Side chains at the interface of a minibinder and SsgA

The surface that this binder covers on the sporulation and cell division protein SsgA has two parts: a set of strands bordered by acidic residues, and a helical stretch where leucines lie among charged side chains. The binder, 86 residues long, meets them with three strands and its first helix.

Target sequence: MRRLSRVPVQGPGAPTVATSLDLQLVVAPGADVPVAACLRYDVRDPYAVFLDIHVGLDAPIVWTFARELLATGVREWAGVGDVTVHPGPGGAQHVYVALRGESGGAVLRARSSDIGGFLWRTERLVPIGSERKHFDLDLLLCRLLRHPAPSRAEGCDCRPRGSSAE

Starting binder sequence: SGKIFYTKRLKAEDGLTLTLIFEKPDPEEYSEEEIEEEKEESEEIKERVADALREQGYDDLAEELEKVFDEPLEKNFVIRPIVPRR

Folding the sequences together gives this model.
Amino acid sequence: MRRLSRVPVQGPGAPTVATSLDLQLVVAPGADVPVAACLRYDVRDPYAVFLDIHVGLDAPIVWTFARELLATGVREWAGVGDVTVHPGPGGAQHVYVALRGESGGAVLRARSSDIGGFLWRTERLVPIGSERKHFDLDLLLCRLLRHPAPSRAEGCDCRPRGSSAE
Amino acid sequence: SGKIFYTKRLKAEDGLTLTLIFEKPDPEEYSEEEIEEEKEESEEIKERVADALREQGYDDLAEELEKVFDEPLEKNFVIRPIVPRR
């Protein structure tokens, strides 16, 4: 069963996909902790997905990794290094995302149908294998040159040069 | 076997983060010529990103990026920089 996911309504700007997830964080032996999260895709970063994890801090913890890693990980163990994705034992109801950070690792469990629905929506914007058509190095550099260090603005494409980030 | 993905995060002291995706292409899907073309593109991306970082005063991050490209995890990996918005 595919879960209906809300796509954020945005004004002029790059197409995005976002879906809210209720994940289970495996943080202690024998217990899962429910965690609110948001999985996002932006056509301007066509190879990547963003996972916002809301752990009770002022701002979410954001992880960035390959969309295709997520897509492969629904079916089999995928990835090395800081992010791996794999299905649950015995198949197909759950997907596990393992994150390795500076302070240790975390494992998040999601329903496969939620991940599949998100990926399906992203592929309608940019099919896997077609990402190069949407990759724009000049746009990436524009975002990099206009990213002042101390501030964060969600949904911002490029900040005007010389404007303060608030 | 298929494609293999490795993720590396580079962070500046002020919070700017650059996420790199390393792909090892599936040799059943790509010729040696196609892989070499992807490596050449990856090198151009690295050079232009490093230049932009230095223009903004992120010299240490630019040097770190260049070191990552100089010491690939596998000879056949392709690197695709991604800048998280922050």
């Amino acid at each position: 069963m595919r879960r209906l996911s809300r796509v954020p309504v945005q004004g002029p700007g790059a197409p995005t996909v976002a879906t809210s997830l209720d994940l289970q964080l495996v943080v202690a032996p024998g217990a899962d902790v429910p965690v609110a999260a948001c999985l996002r895709y932006d056509v301007r970063d066509p190879y990547a997905v963003f996972l916002d994890i809301h752990v009770g801090l002022d701002a979410p913890i954001v992880w960035t990794f390959a969309r295709e890693l997520l897509a492969t990980g629904v079916r089999e163990w995928a990835g090395v290094g800081d992010v791996t994705v794999h299905p649950g034992p015995g198949g197909a109801q759950h997907v596990y995302v393992a994150l390795r950070g500076e302070s240790g690792g975390a494992v998040l469990r999601a329903r496969s149908s939620d991940i599949g629905g998100f990926l399906w929506r992203t592929e309608r914007l940019v099919p896997i294998g077609s990402e190069r058509k949407h990759f724009d190095l000049d746009l990436l550099l524009c975002r990099l040159l206009r990213h002042p260090a101390p501030s964060r603005a969600e949904g911002c494409d490029c900040r005007p040069r010389g404007s303060s980030a608030e | 076997s298929g494609k293999i993905f490795y993720t590396k995060r580079l962070k500046a002291e002020d919070g700017l983060t650059l996420t790199l995706i390393f792909e090892k292409p599936d040799p059943e899907e790509y010729s040696e010529e196609e892989i070499e073309e992807e490596k050449e593109e990856s090198e151009e991306i690295k050079e232009r990103v490093a230049d932009a970082l230095r223009e903004q005063g992120y010299d240490d991050l630019a040097e770190e990026l260049e070191k990552v490209f100089d010491e690939p995890l596998e000879k056949n990996f392709v690197i695709r920089p991604i800048v998280p918005r922050r």

Every structure and every effect on binding described here comes from a model's prediction, not from measurement. Each step makes one or two swaps in the template, the best binder so far, and swaps carry forward only if the result ranks higher.

Step 1 pairs p.Glu23Gln in the second strand with p.Arg85Lys in the third, and predicted affinity is unchanged. Gln23 removes a like charge beside target Glu68. Lys85 leaves a cluster of target arginines for Val62, but gives up the salt bridge to target Asp42, so relief and loss may cancel.

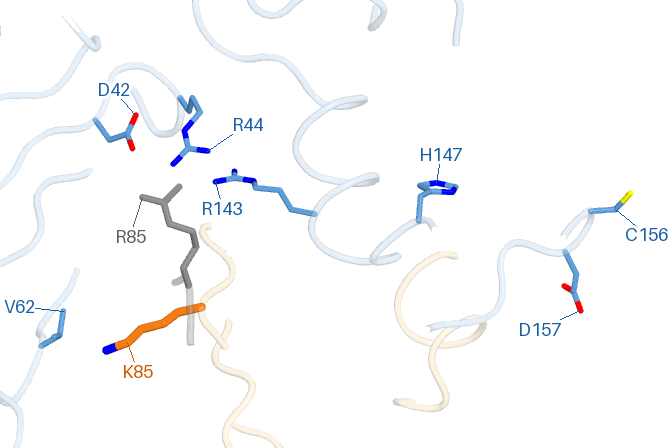
The p.Arg85Lys site with target Asp42, Arg44 and Val62, showing the old side chain in gray, the new in orange and target residues in blue. Throughout, dashed lines are the polar contacts of just the one model drawn; only those that persist from model to model count as bonds in the text.

Step 2 makes p.Ala52Gln in the first helix and p.Glu64Arg in the second. Predicted affinity rises, and this becomes the template. Gln52 lies against target Leu145, as alanine did, while Arg64 forms a salt bridge with target Glu102 where glutamate had no stable partner. The new charge pair is a plausible cause, though neither swap is isolated.

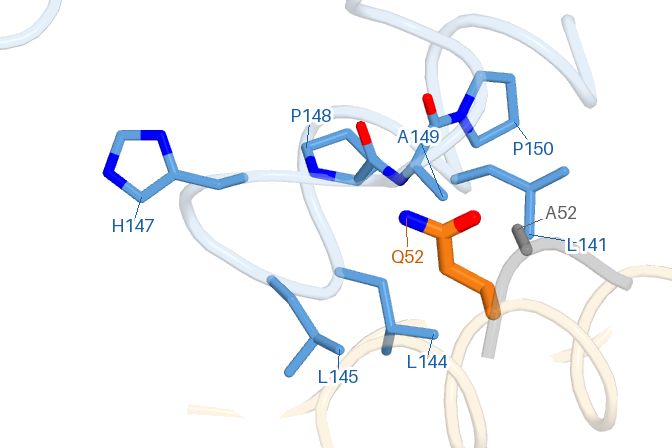
The p.Ala52Gln site with target Leu141, Leu144 and Leu145.

Step 3 combines p.Gln52Ala with p.Pro81Lys in the third strand, and ranks lower. Ala52 only grazes the target leucines. Lys81 gains a salt bridge to target Asp45 and keeps Phe135, but loses proline's contact with target Tyr47. Lost packing at either site may outweigh the added charge pair.

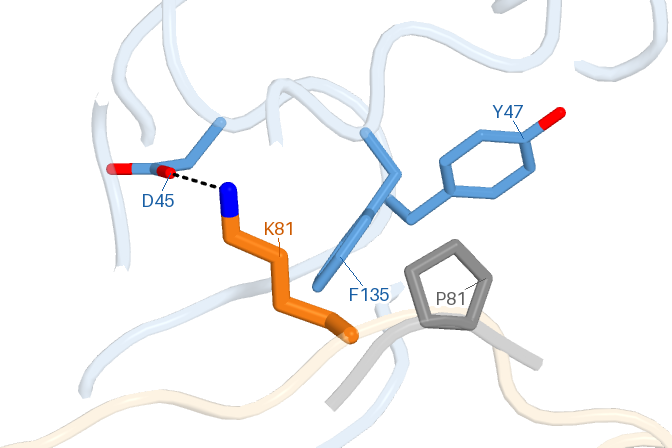
The p.Pro81Lys site with target Asp45, Tyr47 and Phe135.

Step 4, p.Gln52Ala with p.Gln56Asn in the first helix, is predicted to be harmless. Ala52 now rests against target Leu141, and Asn56 keeps the contact with target Leu145. Since alanine is tolerated here, Lys81 becomes the likelier cause of the previous drop.

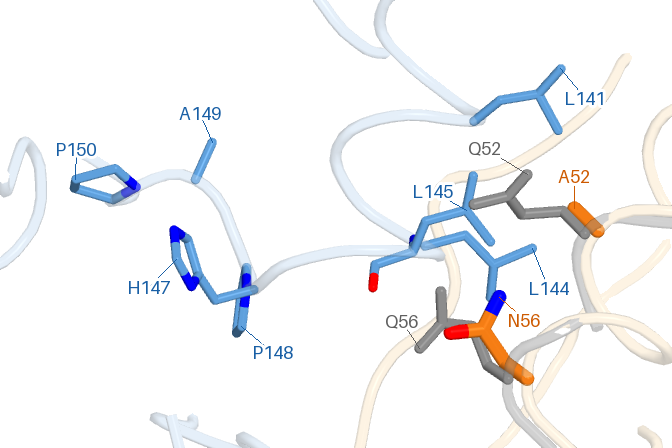
The p.Gln52Ala and p.Gln56Asn sites with target Leu141, Leu144 and Leu145.

Step 5 takes p.Gln56Asn alone and ranks level with the template. Both amides reach target Leu145, so glutamine's extra methylene appears dispensable.

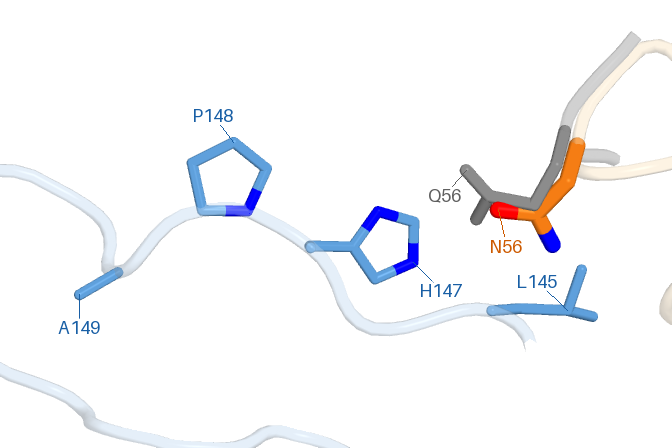
The p.Gln56Asn site with target Leu145 and His147.

Step 6 brings p.Glu55Met to the first helix and p.Ile82Pro to the third strand, leaving predicted affinity about the same. Glu55 only brushed target Arg152, and Ile82 target Phe135 and Leu140. Neither replacement finds a lasting partner, and the binder shifts on the target. There was probably little to lose at either position.

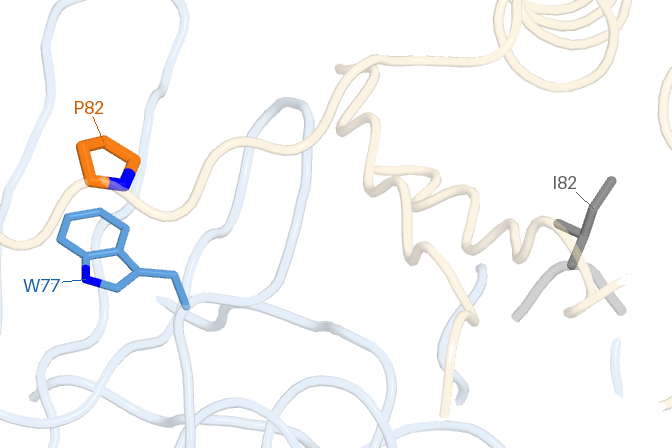
The p.Ile82Pro site with target Trp77, the old binder overlaid on the new pose.

Step 7 makes p.Lys3Arg near the amino terminus and p.Glu38Gln in the first helix. The design is far less likely to bind, by the model. Arg3 preserves the salt bridge to target Glu68, whereas neutral Gln38 loses the one to target Arg132. Binder Arg9 also loses its hydrogen bond to the backbone of target Val62. The missing charge pair is a natural suspect, but the two swaps cannot be separated.

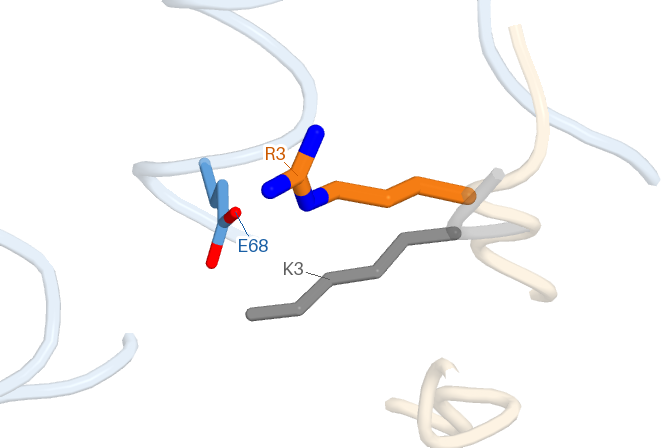
The p.Lys3Arg site with target Glu68.

Step 8 places p.Glu44Tyr and p.Ile45Val in the first helix, with no real change in rank. Tyr44 leans on target Leu137, which glutamate scarcely reached, and the smaller Val45 still touches that leucine. This patch seems to accept more than one arrangement of hydrophobic cover.

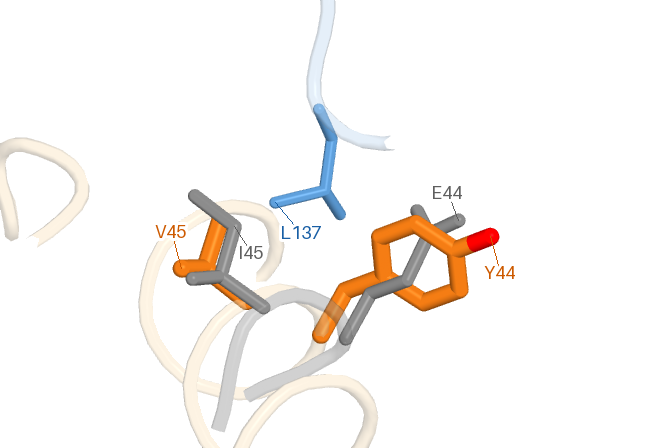
The p.Glu44Tyr and p.Ile45Val sites with target Leu137.

Step 9, p.Val49Ile in the first helix with p.Tyr58Glu in the following loop, is predicted to be harmless. Although larger, isoleucine makes less contact with target Leu141 than valine did. Neither residue at binder position 58 engages the target consistently, which may explain the tolerance for a new charge.

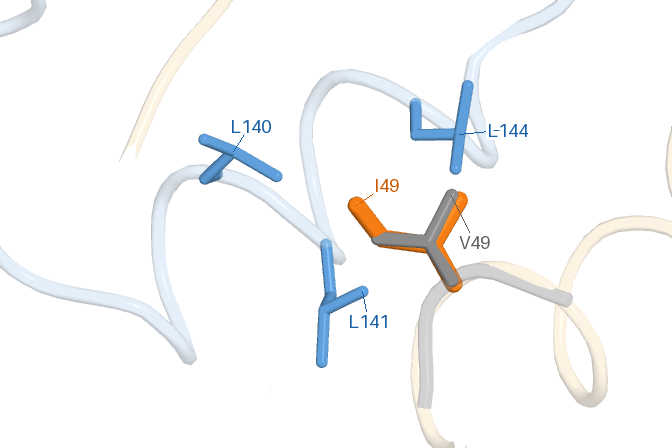
The p.Val49Ile site with target Leu140, Leu141 and Leu144.

Step 10 joins p.Gln56Leu to p.Val83Ile in the third strand, and predicted affinity holds steady. Leu56 covers target Leu144 as well as Leu145. Ile83 adds target Asp45 to valine's partners, Ala48, Phe50 and Thr64. Broader contact does not by itself lift a design.

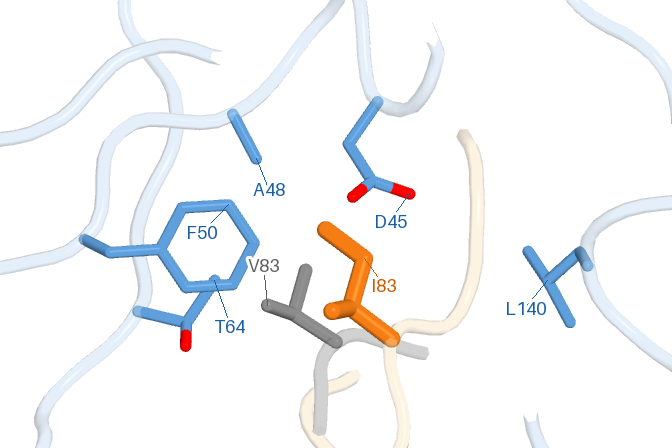
The p.Val83Ile site with target Asp45, Ala48, Phe50 and Thr64.

Step 11 is the single swap p.Pro81Asn, which is predicted to be helpful and enters the template. Asparagine retains proline's packing against target Tyr47 and Phe135, and adds hydrogen bonds to target Asp45 and the backbone of Tyr47. A short amide apparently suits this loop because it supplies polar partners while keeping the Tyr47 contact that lysine lost. Elsewhere, binder Phe5 and Thr7 gain contacts with target Ala66 and Phe65, respectively.

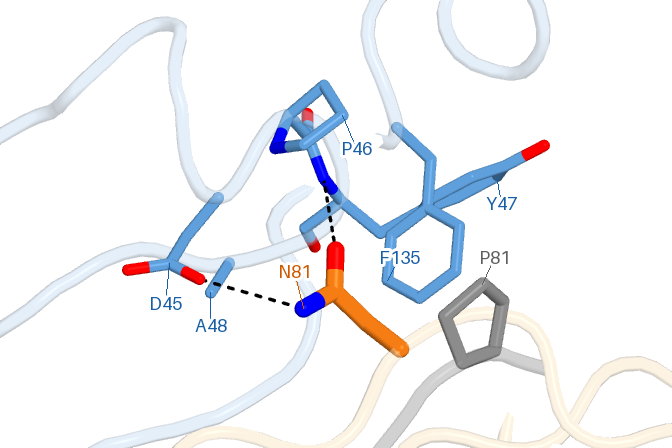
The p.Pro81Asn site with target Asp45, Tyr47 and Phe135.

Step 12 reverses a charge in the first strand with p.Arg9Glu, and the design ranks about the same. Packing against target Trp63 disappears, but the hydrogen bond from the binder's backbone to target Asp82 survives. That bond needs no particular side chain, which may explain the tolerance.

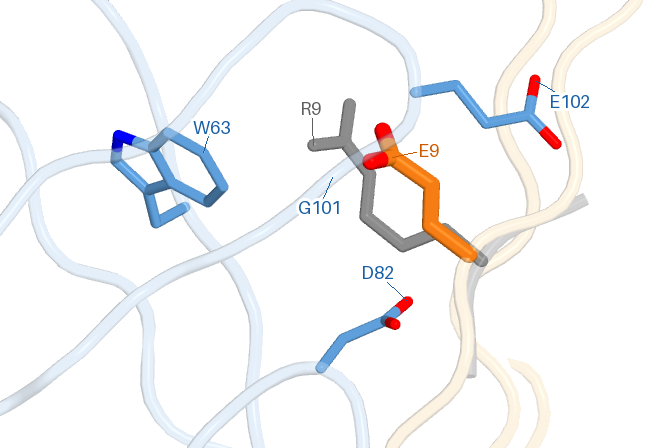
The p.Arg9Glu site with target Trp63 and Asp82.

Step 13 puts p.Arg80Trp in the third strand, and predicted affinity falls. Tryptophan still meets target Tyr47 and removes a like charge near target Arg132, so local contacts do not explain the fall. Binder Phe5 and Thr7 lose their recently gained contacts, hinting that the bulky ring disturbs the fit farther away.

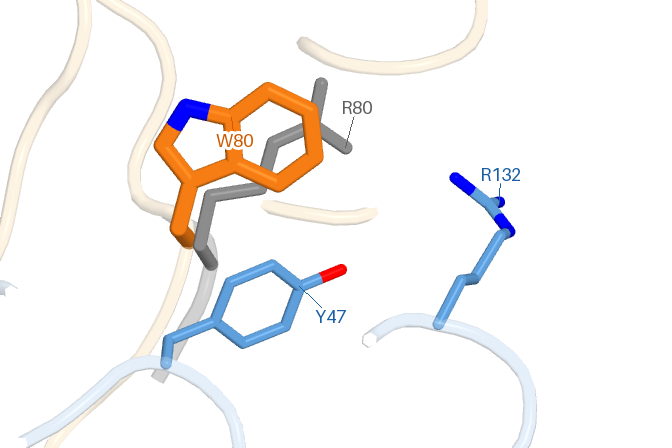
The p.Arg80Trp site with target Tyr47 and Arg132.

Step 14 makes p.Pro72Gln in the second helix and p.Pro84Val in the third strand. The result ranks higher and becomes the template. Binder position 72 has no stable target contact before or after. Val84 keeps target Arg143 and Leu144 but loses Leu140, while binder Arg86 gains a hydrogen bond to the backbone of Arg143. Proline fits poorly within helices and strands, so either swap may help through backbone geometry.

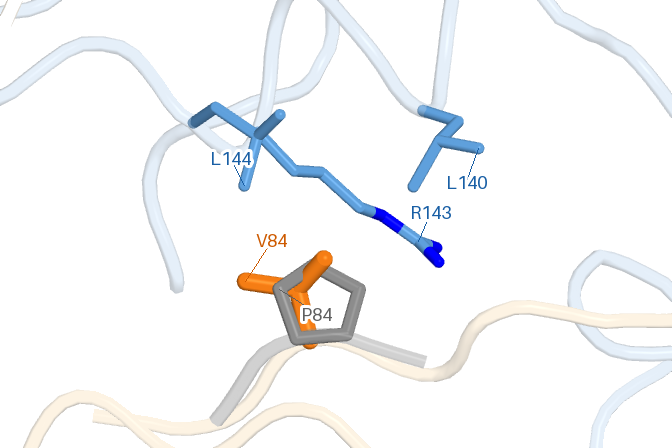
The p.Pro84Val site with target Leu140, Arg143 and Leu144.

Step 15, p.Phe5Asn in the first strand with p.Asn81Ile, is predicted to be harmful. Asn5 keeps the ring's target partners, Ala66, Glu68 and Leu69, and the backbone bond to target Val80. Ile81 stays against target Asp45 and Tyr47, but its side chain cannot hydrogen bond to them. That loss is the likelier cause, although reduced hydrophobic bulk at binder position 5 could contribute.

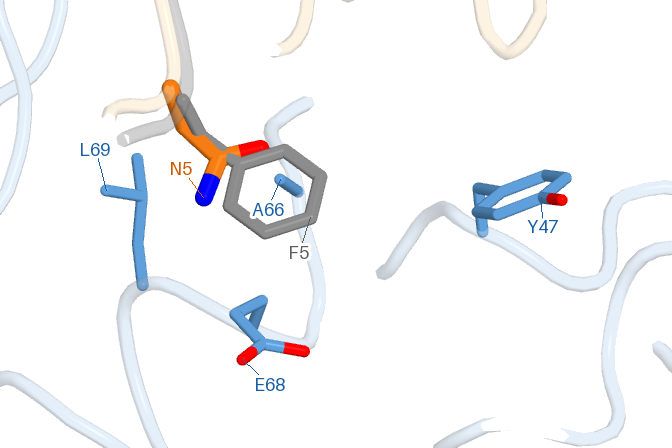
The p.Phe5Asn site with target Ala66, Glu68 and Leu69.

Step 16 alters the carboxyl terminus with p.Arg86Ile, and predicted affinity hardly moves. Hydrogen bonds to the backbone of target Arg143, Leu144 and Leu145 give way to contact with target His147. A new bond from binder Gln56 to the backbone of Leu144 may partly compensate.

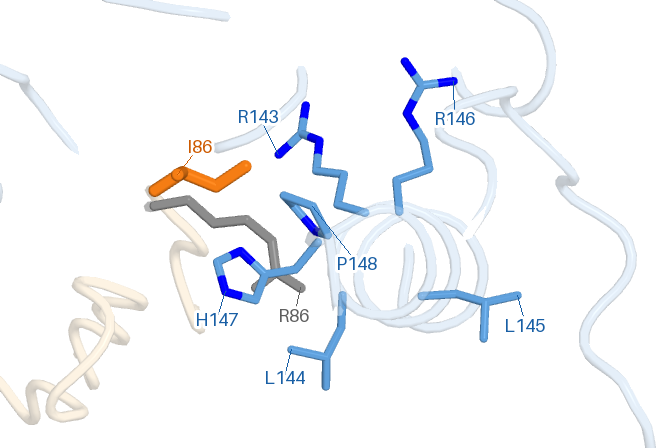
The p.Arg86Ile site with target Arg143, Leu144, Leu145 and His147.

Step 17 couples the loop swap p.Phe77Met with p.Arg80Glu, and by the model the design is less likely to bind. Met77 loses the ring's contact with target Val80. Glu80 stays against target Tyr47 but forms no salt bridge with target Arg132, despite its opposite charge. Either swap could be responsible.

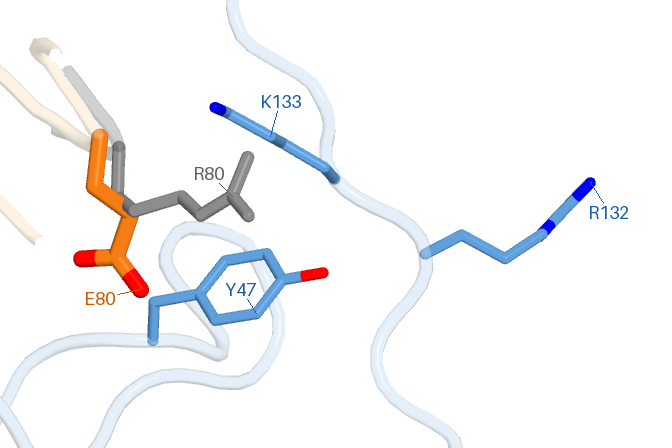
The p.Arg80Glu site with target Tyr47, Arg132 and Lys133.

Step 18 combines p.Phe5Ile with p.Gln52Ala and ranks alongside the template. Ile5 loses target Ala66 but keeps Glu68, Leu69 and the backbone bond to Val80. Ala52 gives up a hydrogen bond to the backbone of target Leu141 while touching Leu144 and Leu145. Smaller nonpolar side chains seem adequate at both sites.

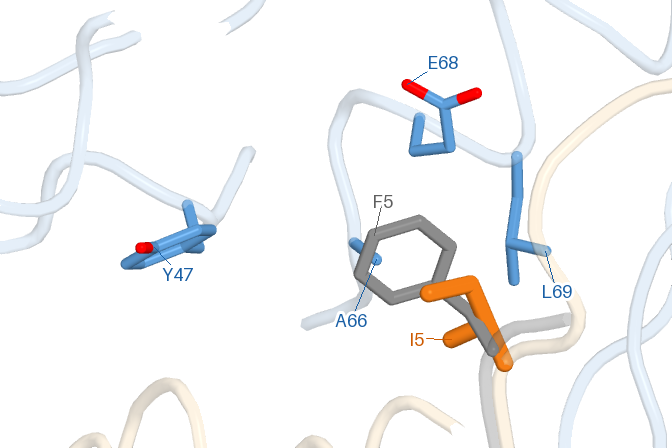
The p.Phe5Ile site with target Ala66, Glu68 and Leu69.

The best design overall is the template from step 14, carrying p.Ala52Gln, p.Glu64Arg, p.Pro72Gln, p.Pro81Asn and p.Pro84Val. It ranks far higher than the starting binder, and its interface is predicted with confidence.

Final binder sequence: SGKIFYTKRLKAEDGLTLTLIFEKPDPEEYSEEEIEEEKEESEEIKERVADQLREQGYDDLAERLEKVFDEQLEKNFVIRNIVVRR

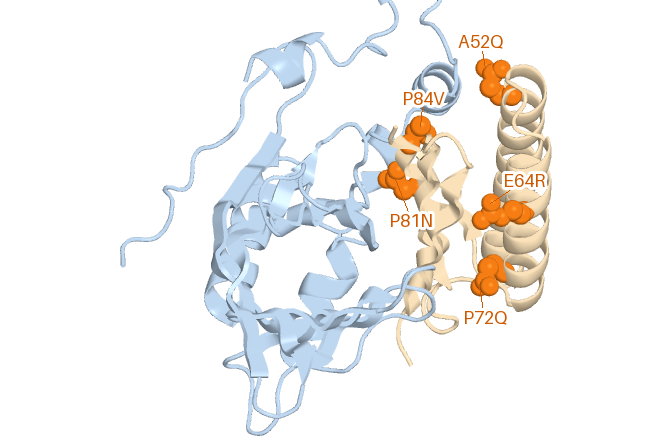
The whole final complex, with the target pale blue, the binder pale orange and side chains that differ from the start as orange spheres.

Against SsgA, the predictions favor a binder whose first strand pairs, through the backbone at positions 5 and 7, with target Val80 and Asp82. Binder Ile45, Val49, Leu53 and Val84 give the target's helical leucines hydrophobic cover, and binder Val83 sits against target Phe50 and Thr64. The clearest preference is for asparagine at binder position 81, hydrogen bonding to target Asp45 and the Tyr47 backbone. Paired swaps give less certain support for an acid at binder position 38 near target Arg132, arginine at 64 facing target Glu102, phenylalanine at 77, and replacing the prolines at 72 and 84.

The predictions also favor keeping binder Arg80, despite the like charge nearby. Tryptophan there is best avoided, and glutamate at 80 and lysine or isoleucine at 81 appear only in designs that rank lower. Binder positions 9, 52, 56 and 86 are more forgiving, and extra hydrophobic contact with the target's leucines brings no evident predicted gain.